# Designing a minibinder against a TadE/TadG family pilus assembly protein

The target, a TadE/TadG family type IV pilus assembly protein from Sphingosinicellaceae, has this sequence: MAKLARSRRGAVAAEFGLVMPLFISMFMGMVEYSFVYFTYGNMQAATRDVTRQLAVNTLMPGQAEAELKRRMPPWASDSVTVSVNQSAPSNPATNVITMTTDLPIAKATPIGFFTKAQTTDISSSVEMKQELPFVEVGA

The starting binder, 70 residues long, has this one: PIRRRIRRRIIRRIRRIFKRILRILTKIVFKIIDKILPDRQKNQLKRFIRQQERRMERIIDIIFDRLEDD

Modelled complex:
């Protein structure tokens, strides 16, 4: 009786011991994707803000990448890529500025527990009509 | 009845352990955030993670309440 009861307690303890690593992994996954969600929200806001600055001529297109990187979380700022496209750069009255930002999902988090194996990119794209002409640069 | 009482006691103990581990892990994550983020950005992320931690505690409570009733 005592030997059998001890054996059943050992089996129950082993069962819960197997559940604990799964629970911790689920928590770490939740934390990791909380960072990704946070980074994505910051990227969307930064893309919108920088595109607005381009549209009202407070920022030049050549400065767009540096300004976006400054607005990103530190773990993502070096890995984010920026593309600025203009539909009619010679005609400010009709020019539409499109800014696209891309970031590998593994770089959207300082903790790469699950995302290091993933090759997916997160991206944001914003379009705005140019409101003020760019200041001409002698280059 | 005795077996059922012992089972419920074990379930309550495991529930408390899971919640305690979750809170400890959250504190560790907050220490990491304090180290790597400027003050302005870290509060938003901490609030989001604390909200998710509390959601996990509620899920734990729902699951363990059903287990106790069995």
């Amino acid at each position: 009786m005592a030997k059998l009861a001890r054996s059943r307690r050992g089996a129950v303890a082993a069962e819960f011991g197997l559940v604990m690593p799964l629970f911790i992994s689920m928590f770490m996954g939740m934390v990791e994707y909380s960072f990704v969600y946070f980074t994505y929200g910051n990227m969307q806001a930064a893309t919108r803000d920088v595109t607005r600055q381009l549209a009202v001529n407070t920022l030049m297109p050549g400065q767009a990448e540096a300004e976006l990187k400054r607005r990103m979380p530190p773990w993502a700022s070096d890995s984010v890529t920026v593309s600025v496209n203009q539909s009619a750069p010679s005609n400010p009255a009709t020019n539409v500025i499109t800014m696209t930002t891309d970031l590998p999902i593994a770089k959207a988090t300082p903790i790469g527990f699950f995302t290091k194996a993933q090759t997916t990119d997160i991206s944001s794209s914003v379009e705005m009509k140019q409101e003020l002409p760019f200041v001409e640069v002698g280059a | 009845p005795i077996r059922r009482r012992i089972r419920r006691r074990i379930i309550r103990r495991i529930r408390r352990i899971f919640k305690r581990i979750l809170r400890i892990l959250t504190k560790i994550v907050f220490k990491i955030i304090d180290k790597i983020l400027p003050d302005r950005q870290k509060n938003q992320l901490k609030r989001f993670i604390r909200q998710q931690e509390r959601r996990m505690e509620r899920i734990i409570d729902i699951i363990f309440d059903r287990l106790e009733d069995d």

The site is mostly helical and hydrophobic. It runs from the target's Phe16 through Phe23, Phe27 and Met30 to Phe35 and Phe38, with Trp75 and the loop residue Pro110 nearby. The binder meets it with two helices joined by a loop.

All structures and binding effects here come from computation, not measurement. Each step applies one or more replacements to the best design so far.

## The middle of the two helices

Let's talk about binder Leu45 to Tyr, in helix 2, where the leucine lies against the target's Phe35 and Phe38. The replacement is predicted to hurt binding. The variant has no reliable modelled position on the target, so its contacts cannot be read. A larger ring with a polar tip may not fit here. Leu45 stays.

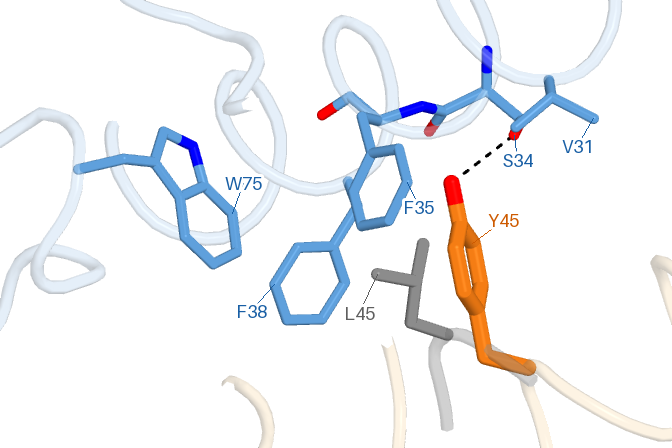
Binder Leu45 to Tyr near the target's Phe35 and Phe38, with the old side chain gray, the new one orange and target residues blue. Each close-up shows one of several predicted models, with close polar atoms joined by dashes; the text counts only contacts that most of the models share.

The next step combines binder Phe18 to Leu, Leu45 to Ile, Gln52 to Leu and Met56 to Ile. On the target, Phe18 touches Val19, Met20 and Phe23; Leu45 touches Phe35 and Phe38; Gln52 touches Met30; and Met56 touches Phe23, Met26, Phe27 and Met30. The prediction classes this mutant as affinity-reducing, and it is dropped. Its placement is uncertain, and no single replacement can be blamed. All the new residues are hydrophobic, which suggests that shape matters too.

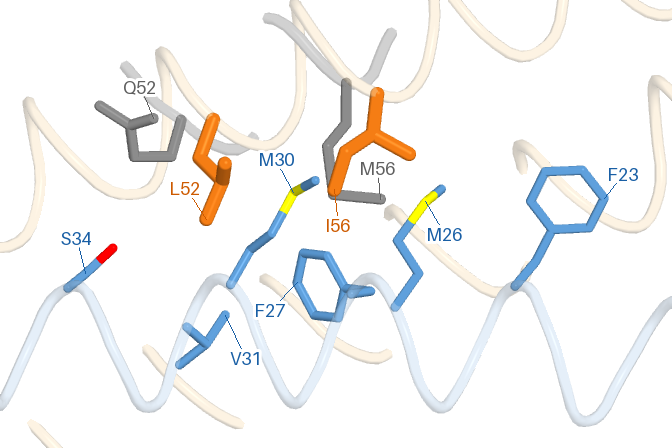
Binder Met56 to Ile and Gln52 to Leu near the target's Phe23, Met26, Phe27 and Met30.

Binder Leu45 to Val shortens the side chain that meets the target's Phe35 and Phe38. This variant is predicted to perform worse than the best design so far, again without a trustworthy arrangement. Valine may fall short of the rings, and its branching near the backbone suits helices less well. Leucine is retained.

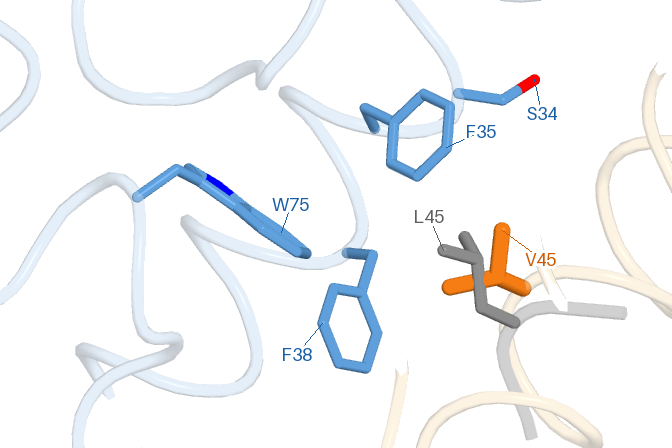
Binder Leu45 to Val beside the target's Phe35 and Phe38.

In helix 1, binder Leu25 to Arg changes a residue resting on the target's Phe27. Benchmarked against the best design so far, it ranks lower for predicted binding and is set aside. No dependable complex emerges, plausibly because a charge is costly to bury against a nonpolar surface.

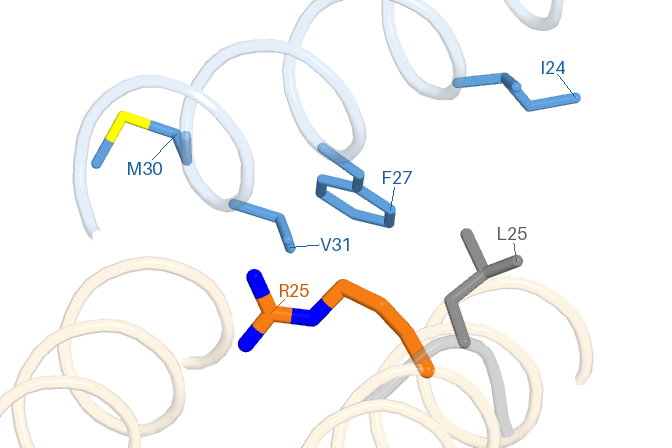
Binder Leu25 to Arg near the target's Ile24, Phe27 and Val31.

Binder Gln52 to Pro alters a helix 2 residue that touches the target's Met30. Next to the best design so far, the variant is expected to bind better, and it is carried forward. Proline keeps Met30 and adds the target's Phe27. Elsewhere, binder Leu37 and Phe48 gain the target's Phe38, Phe48 loses Ser34, and binder Ile10 reaches the target's Arg9. Proline usually disturbs helices, but here its compact nonpolar ring, or a small bend, may seat the helix more favorably.

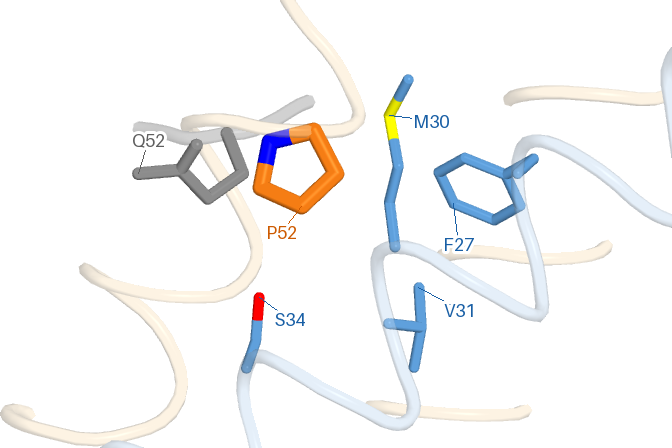
Binder Gln52 to Pro beside the target's Phe27 and Met30.

## Around the turn between the helices

Binder Leu45 to Glu puts an acid where leucine meets the target's Phe35 and Phe38. Relative to the best design so far, predicted binding deteriorates sharply, and the replacement is discarded. The binder cannot be placed with confidence. Together with tyrosine and valine, this suggests that the position needs both leucine's shape and its nonpolar character.

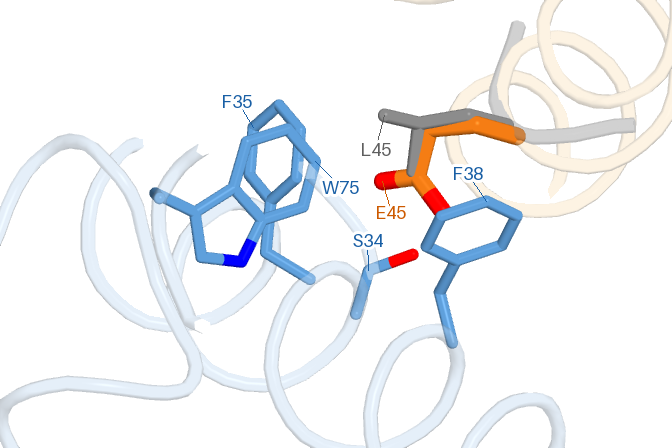
Binder Leu45 to Glu near the target's Ser34, Phe35 and Phe38.

Now consider binder Ile32 to Phe, late in helix 1, where isoleucine makes no consistent contact with the target. It is predicted to help binding and joins the design. The new ring lies against the target's Phe35 and Pro110, probably spanning a gap that isoleucine could not. Aromatic rings pack well against both phenylalanine and proline.

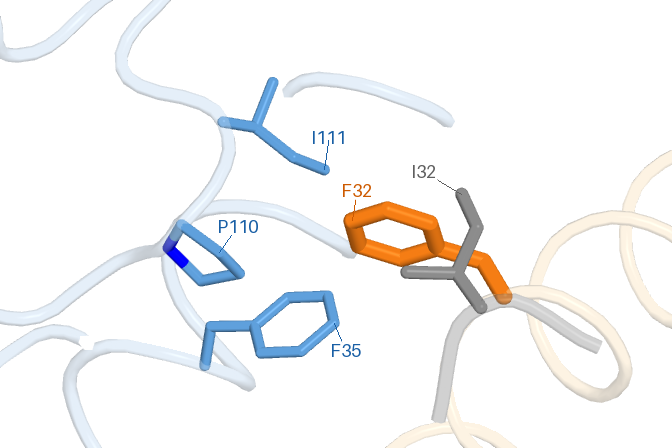
Binder Ile32 to Phe with the target's Phe35, Pro110 and Ile111.

Binder Gln44 to His, Leu45 to Trp, Ile59 to Phe and Phe64 to Tyr come together. On the target, Gln44 touches Phe38, Leu45 touches Phe35 and Phe38, Ile59 grazes Met26, and Phe64 touches Phe16. The computed classification is strongly affinity-reducing, so none is kept. There is no credible bound structure to inspect. Bulky tryptophan is a suspect, given the earlier results at position 45, but this step does not isolate it.

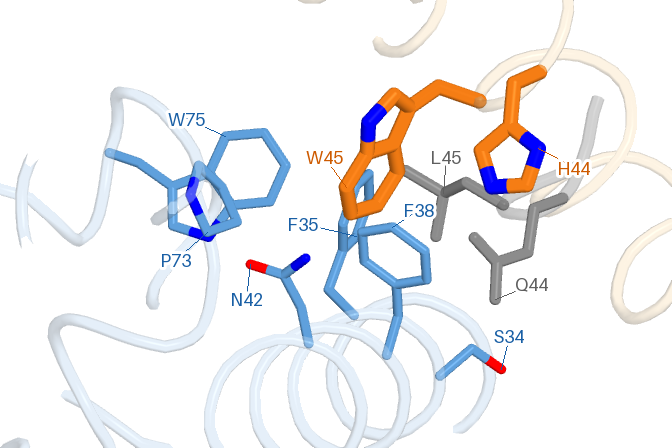
Binder Leu45 to Trp and Gln44 to His near the target's Phe35, Phe38 and Trp75.

## The start of helix 1 and the main hydrophobic face

Binder Arg7 to Trp changes a residue with no lasting target contact. The variant performs worse in the prediction than the best design so far, and arginine stays. Tryptophan finds no steady partner either, so the contacts do not explain the loss.

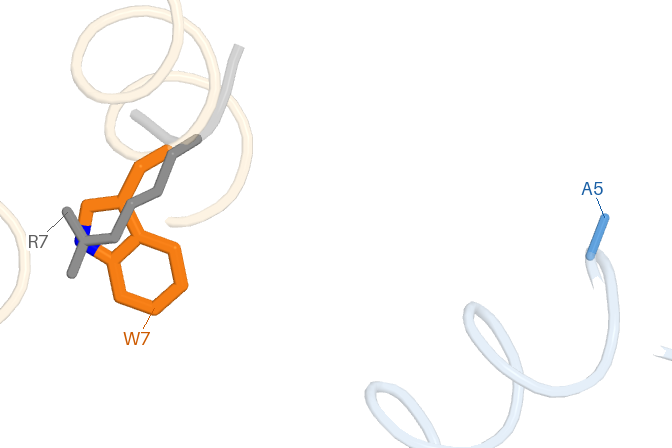
Binder Arg7 to Trp with the target's Ala5.

The following step makes binder Ile10 to Glu, Phe32 to Leu, Pro52 to Ser and Met56 to Ser. On the target, Ile10 touches Arg9; Phe32 touches Phe35 and Pro110; Pro52 touches Phe27 and Met30; and Met56 touches Phe23, Met26, Phe27 and Met30. This variant ranks below the best design so far for modelled binding and is not adopted.

Binder Glu10 forms a salt bridge with the target's Arg9, and binder Ile59 gains the target's Met26. However, Leu32 only brushes the target's Ile111, Ser52 keeps just Met30, and Ser56 skims Met26, Phe27 and Met30. The lost hydrophobic packing probably outweighs the new charge pair, though the individual effects cannot be separated.

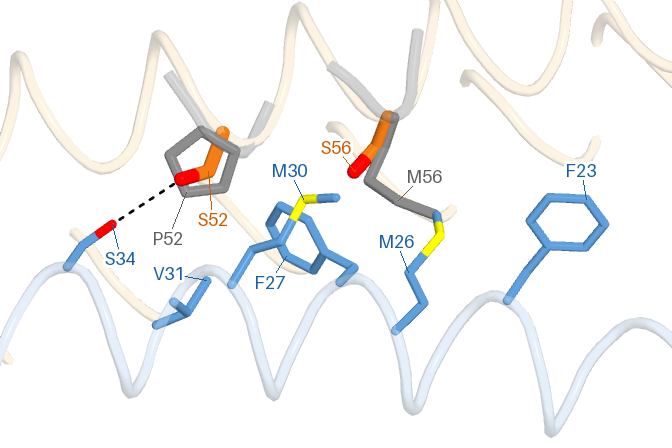
Binder Met56 to Ser and Pro52 to Ser facing the target's Phe23, Met26, Phe27 and Met30.

## The helix 2 side of the target's Phe38

Binder Gln41 to Asn shortens a residue that hydrogen-bonds to the target's Asn42. The variant is expected to bind about as well as the best design so far, which stays unchanged. Asparagine preserves the hydrogen bond and also touches the target's Phe38, so either amide seems to serve.

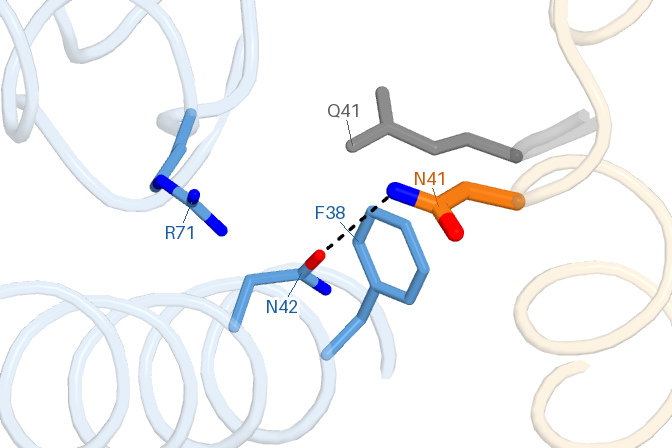
Binder Gln41 to Asn near the target's Phe38 and Asn42.

Binder Phe48 to Leu removes a ring that sits against the target's Tyr37 and Phe38. Predicted binding improves, and this becomes the best design so far. Leucine touches the same residues, so the contacts alone do not account for the gain. A smaller side chain may simply settle against those rings more easily.

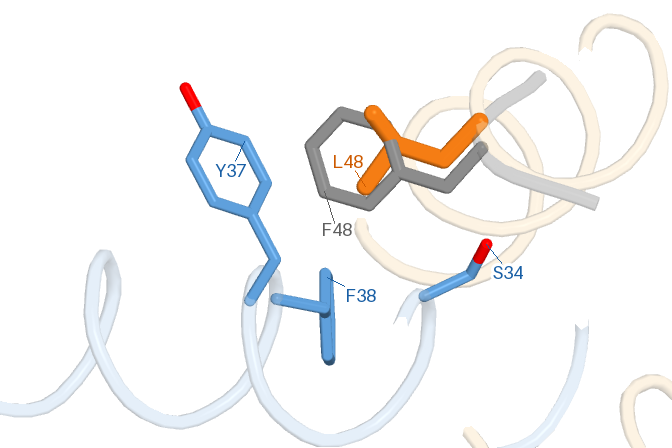
Binder Phe48 to Leu beside the target's Tyr37 and Phe38.

## Along helix 1

Take binder Leu25 to Ile, where leucine now touches the target's Ile24 and Phe27. It leaves predicted binding essentially unchanged and is not kept. Isoleucine has the same partners. Around it, binder Ile21, Val29 and Glu53 gain the target's Ile24, Phe35 and Phe27, respectively, while binder Leu22, Pro52 and Leu67 lose the target's Phe23, Phe27 and Phe16. Given the arginine result, nonpolar character seems to matter more here than branching.

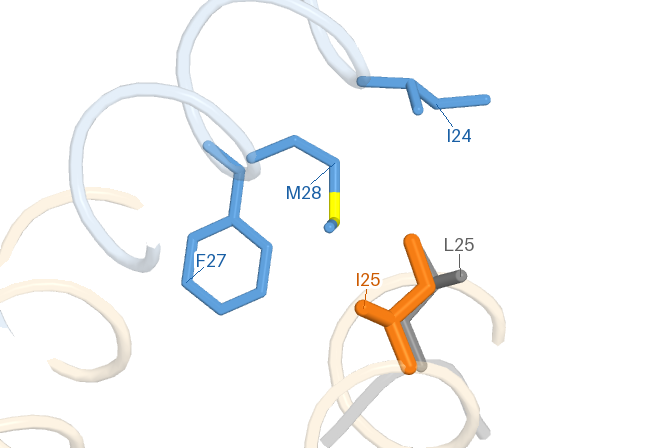
Binder Leu25 to Ile with the target's Ile24, Phe27 and Met28.

Next come binder Leu22 to Phe, Ile49 to Val, Glu53 to Asn and Phe64 to Ile. On the target, Leu22 touches Phe23 and Phe27, Ile49 touches Val31, Glu53 grazes Phe27, and Phe64 touches Phe16. The mutant is classed as greatly reducing predicted affinity and is left behind.

Binder Phe22 adds the target's Ile24, and binder Pro52 and Arg55 gain the target's Val31 and Met30, respectively. But Val49 only skims the target's Val31 and Ser34, Asn53 still just grazes Phe27, and Ile64 loses steady contact. Crowding at position 22 or thinner packing at 49 and 64 could be responsible.

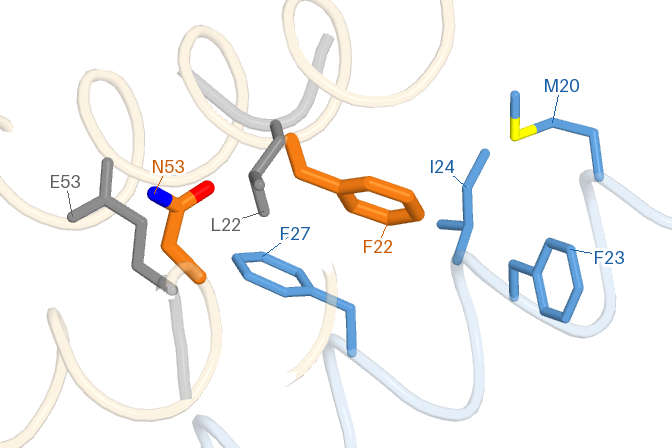
Binder Leu22 to Phe and Glu53 to Asn near the target's Phe23, Ile24 and Phe27.

Another step combines binder Ile21 to Val, Val29 to Ile, Phe32 to Tyr and Arg66 to Ala. On the target, Ile21 touches Met20, Val29 touches Val31, and Phe32 touches Phe35 and Pro110, while Arg66 has no steady partner. The variant is predicted to outperform the best design so far, and all four replacements carry forward.

Binder Val21 meets the target's Met20 and Ile24, and Ile29 spreads across Phe27, Met28, Val31 and Phe35. Tyr32 keeps Pro110 but gives up Phe35, and Ala66 remains out of contact. Broader packing at position 29 is a plausible contributor, but none of these replacements is tested alone.

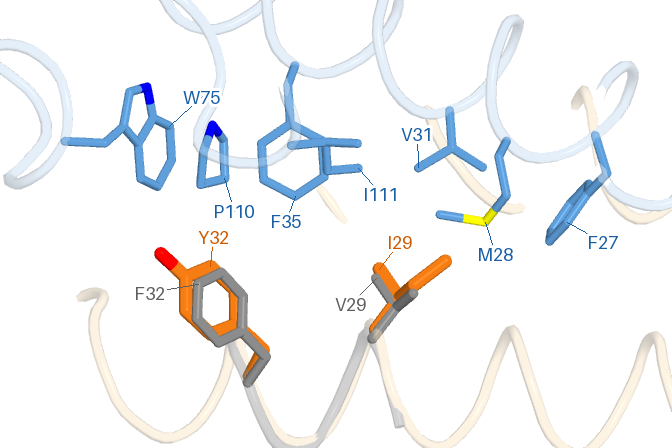
Binder Val29 to Ile and Phe32 to Tyr with the target's Phe27, Met28, Val31, Phe35 and Pro110.

Binder Arg3 to Glu reverses a charge that sits close to the target's positively charged Arg8. It ranks about level with the best design so far for computed binding, so arginine remains. The like-charge pairing disappears, but glutamate makes no steady contact. At this probably exposed edge, water may already soften the repulsion.

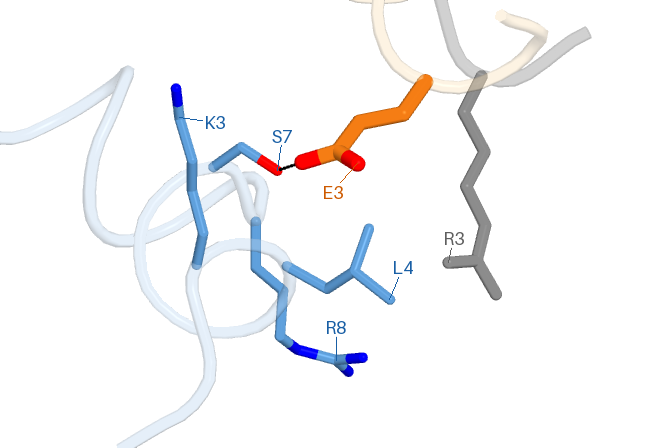
Binder Arg3 to Glu near the target's Lys3 and Arg8.

## The whole interface

The best design overall carries Ile21 to Val, Val29 to Ile, Ile32 to Tyr, Phe48 to Leu, Gln52 to Pro and Arg66 to Ala. It is predicted to bind far better than the start, with a confidently modelled interface.

Its sequence is: PIRRRIRRRIIRRIRRIFKRVLRILTKIIFKYIDKILPDRQKNQLKRLIRQPERRMERIIDIIFDALEDD

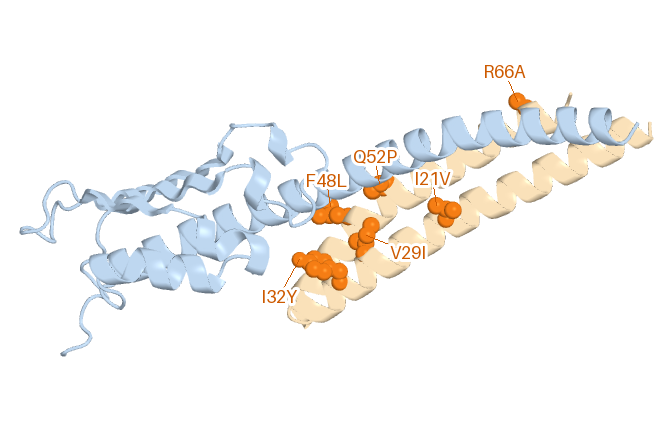
The final complex, with the target pale blue, the binder pale orange and side chains that differ from the start as orange spheres.

The predictions favor a continuous, closely fitted nonpolar face. On binder helix 1, Phe18, Val21, Leu22, Leu25 and Ile29 cover the target from Phe16 to Phe35, and an aromatic residue at position 32 reaches the target's Pro110. Binder Ile36 and Leu37 meet the target's Trp75.

On helix 2, they favor leucine at positions 45 and 48 against the target's Phe38, proline at 52 beside its Phe27 and Met30, and an amide at 41 for its Asn42. Binder Ile49, Met56 and Phe64 are worth preserving, although the evidence comes only from combined replacements.

They disfavor charge at binder positions 25 and 45, every tested substitute for Leu45, and tryptophan at position 7. Adjusting charges near the start of helix 1 brings no evident predicted gain, so the fit of the hydrophobic face deserves attention first.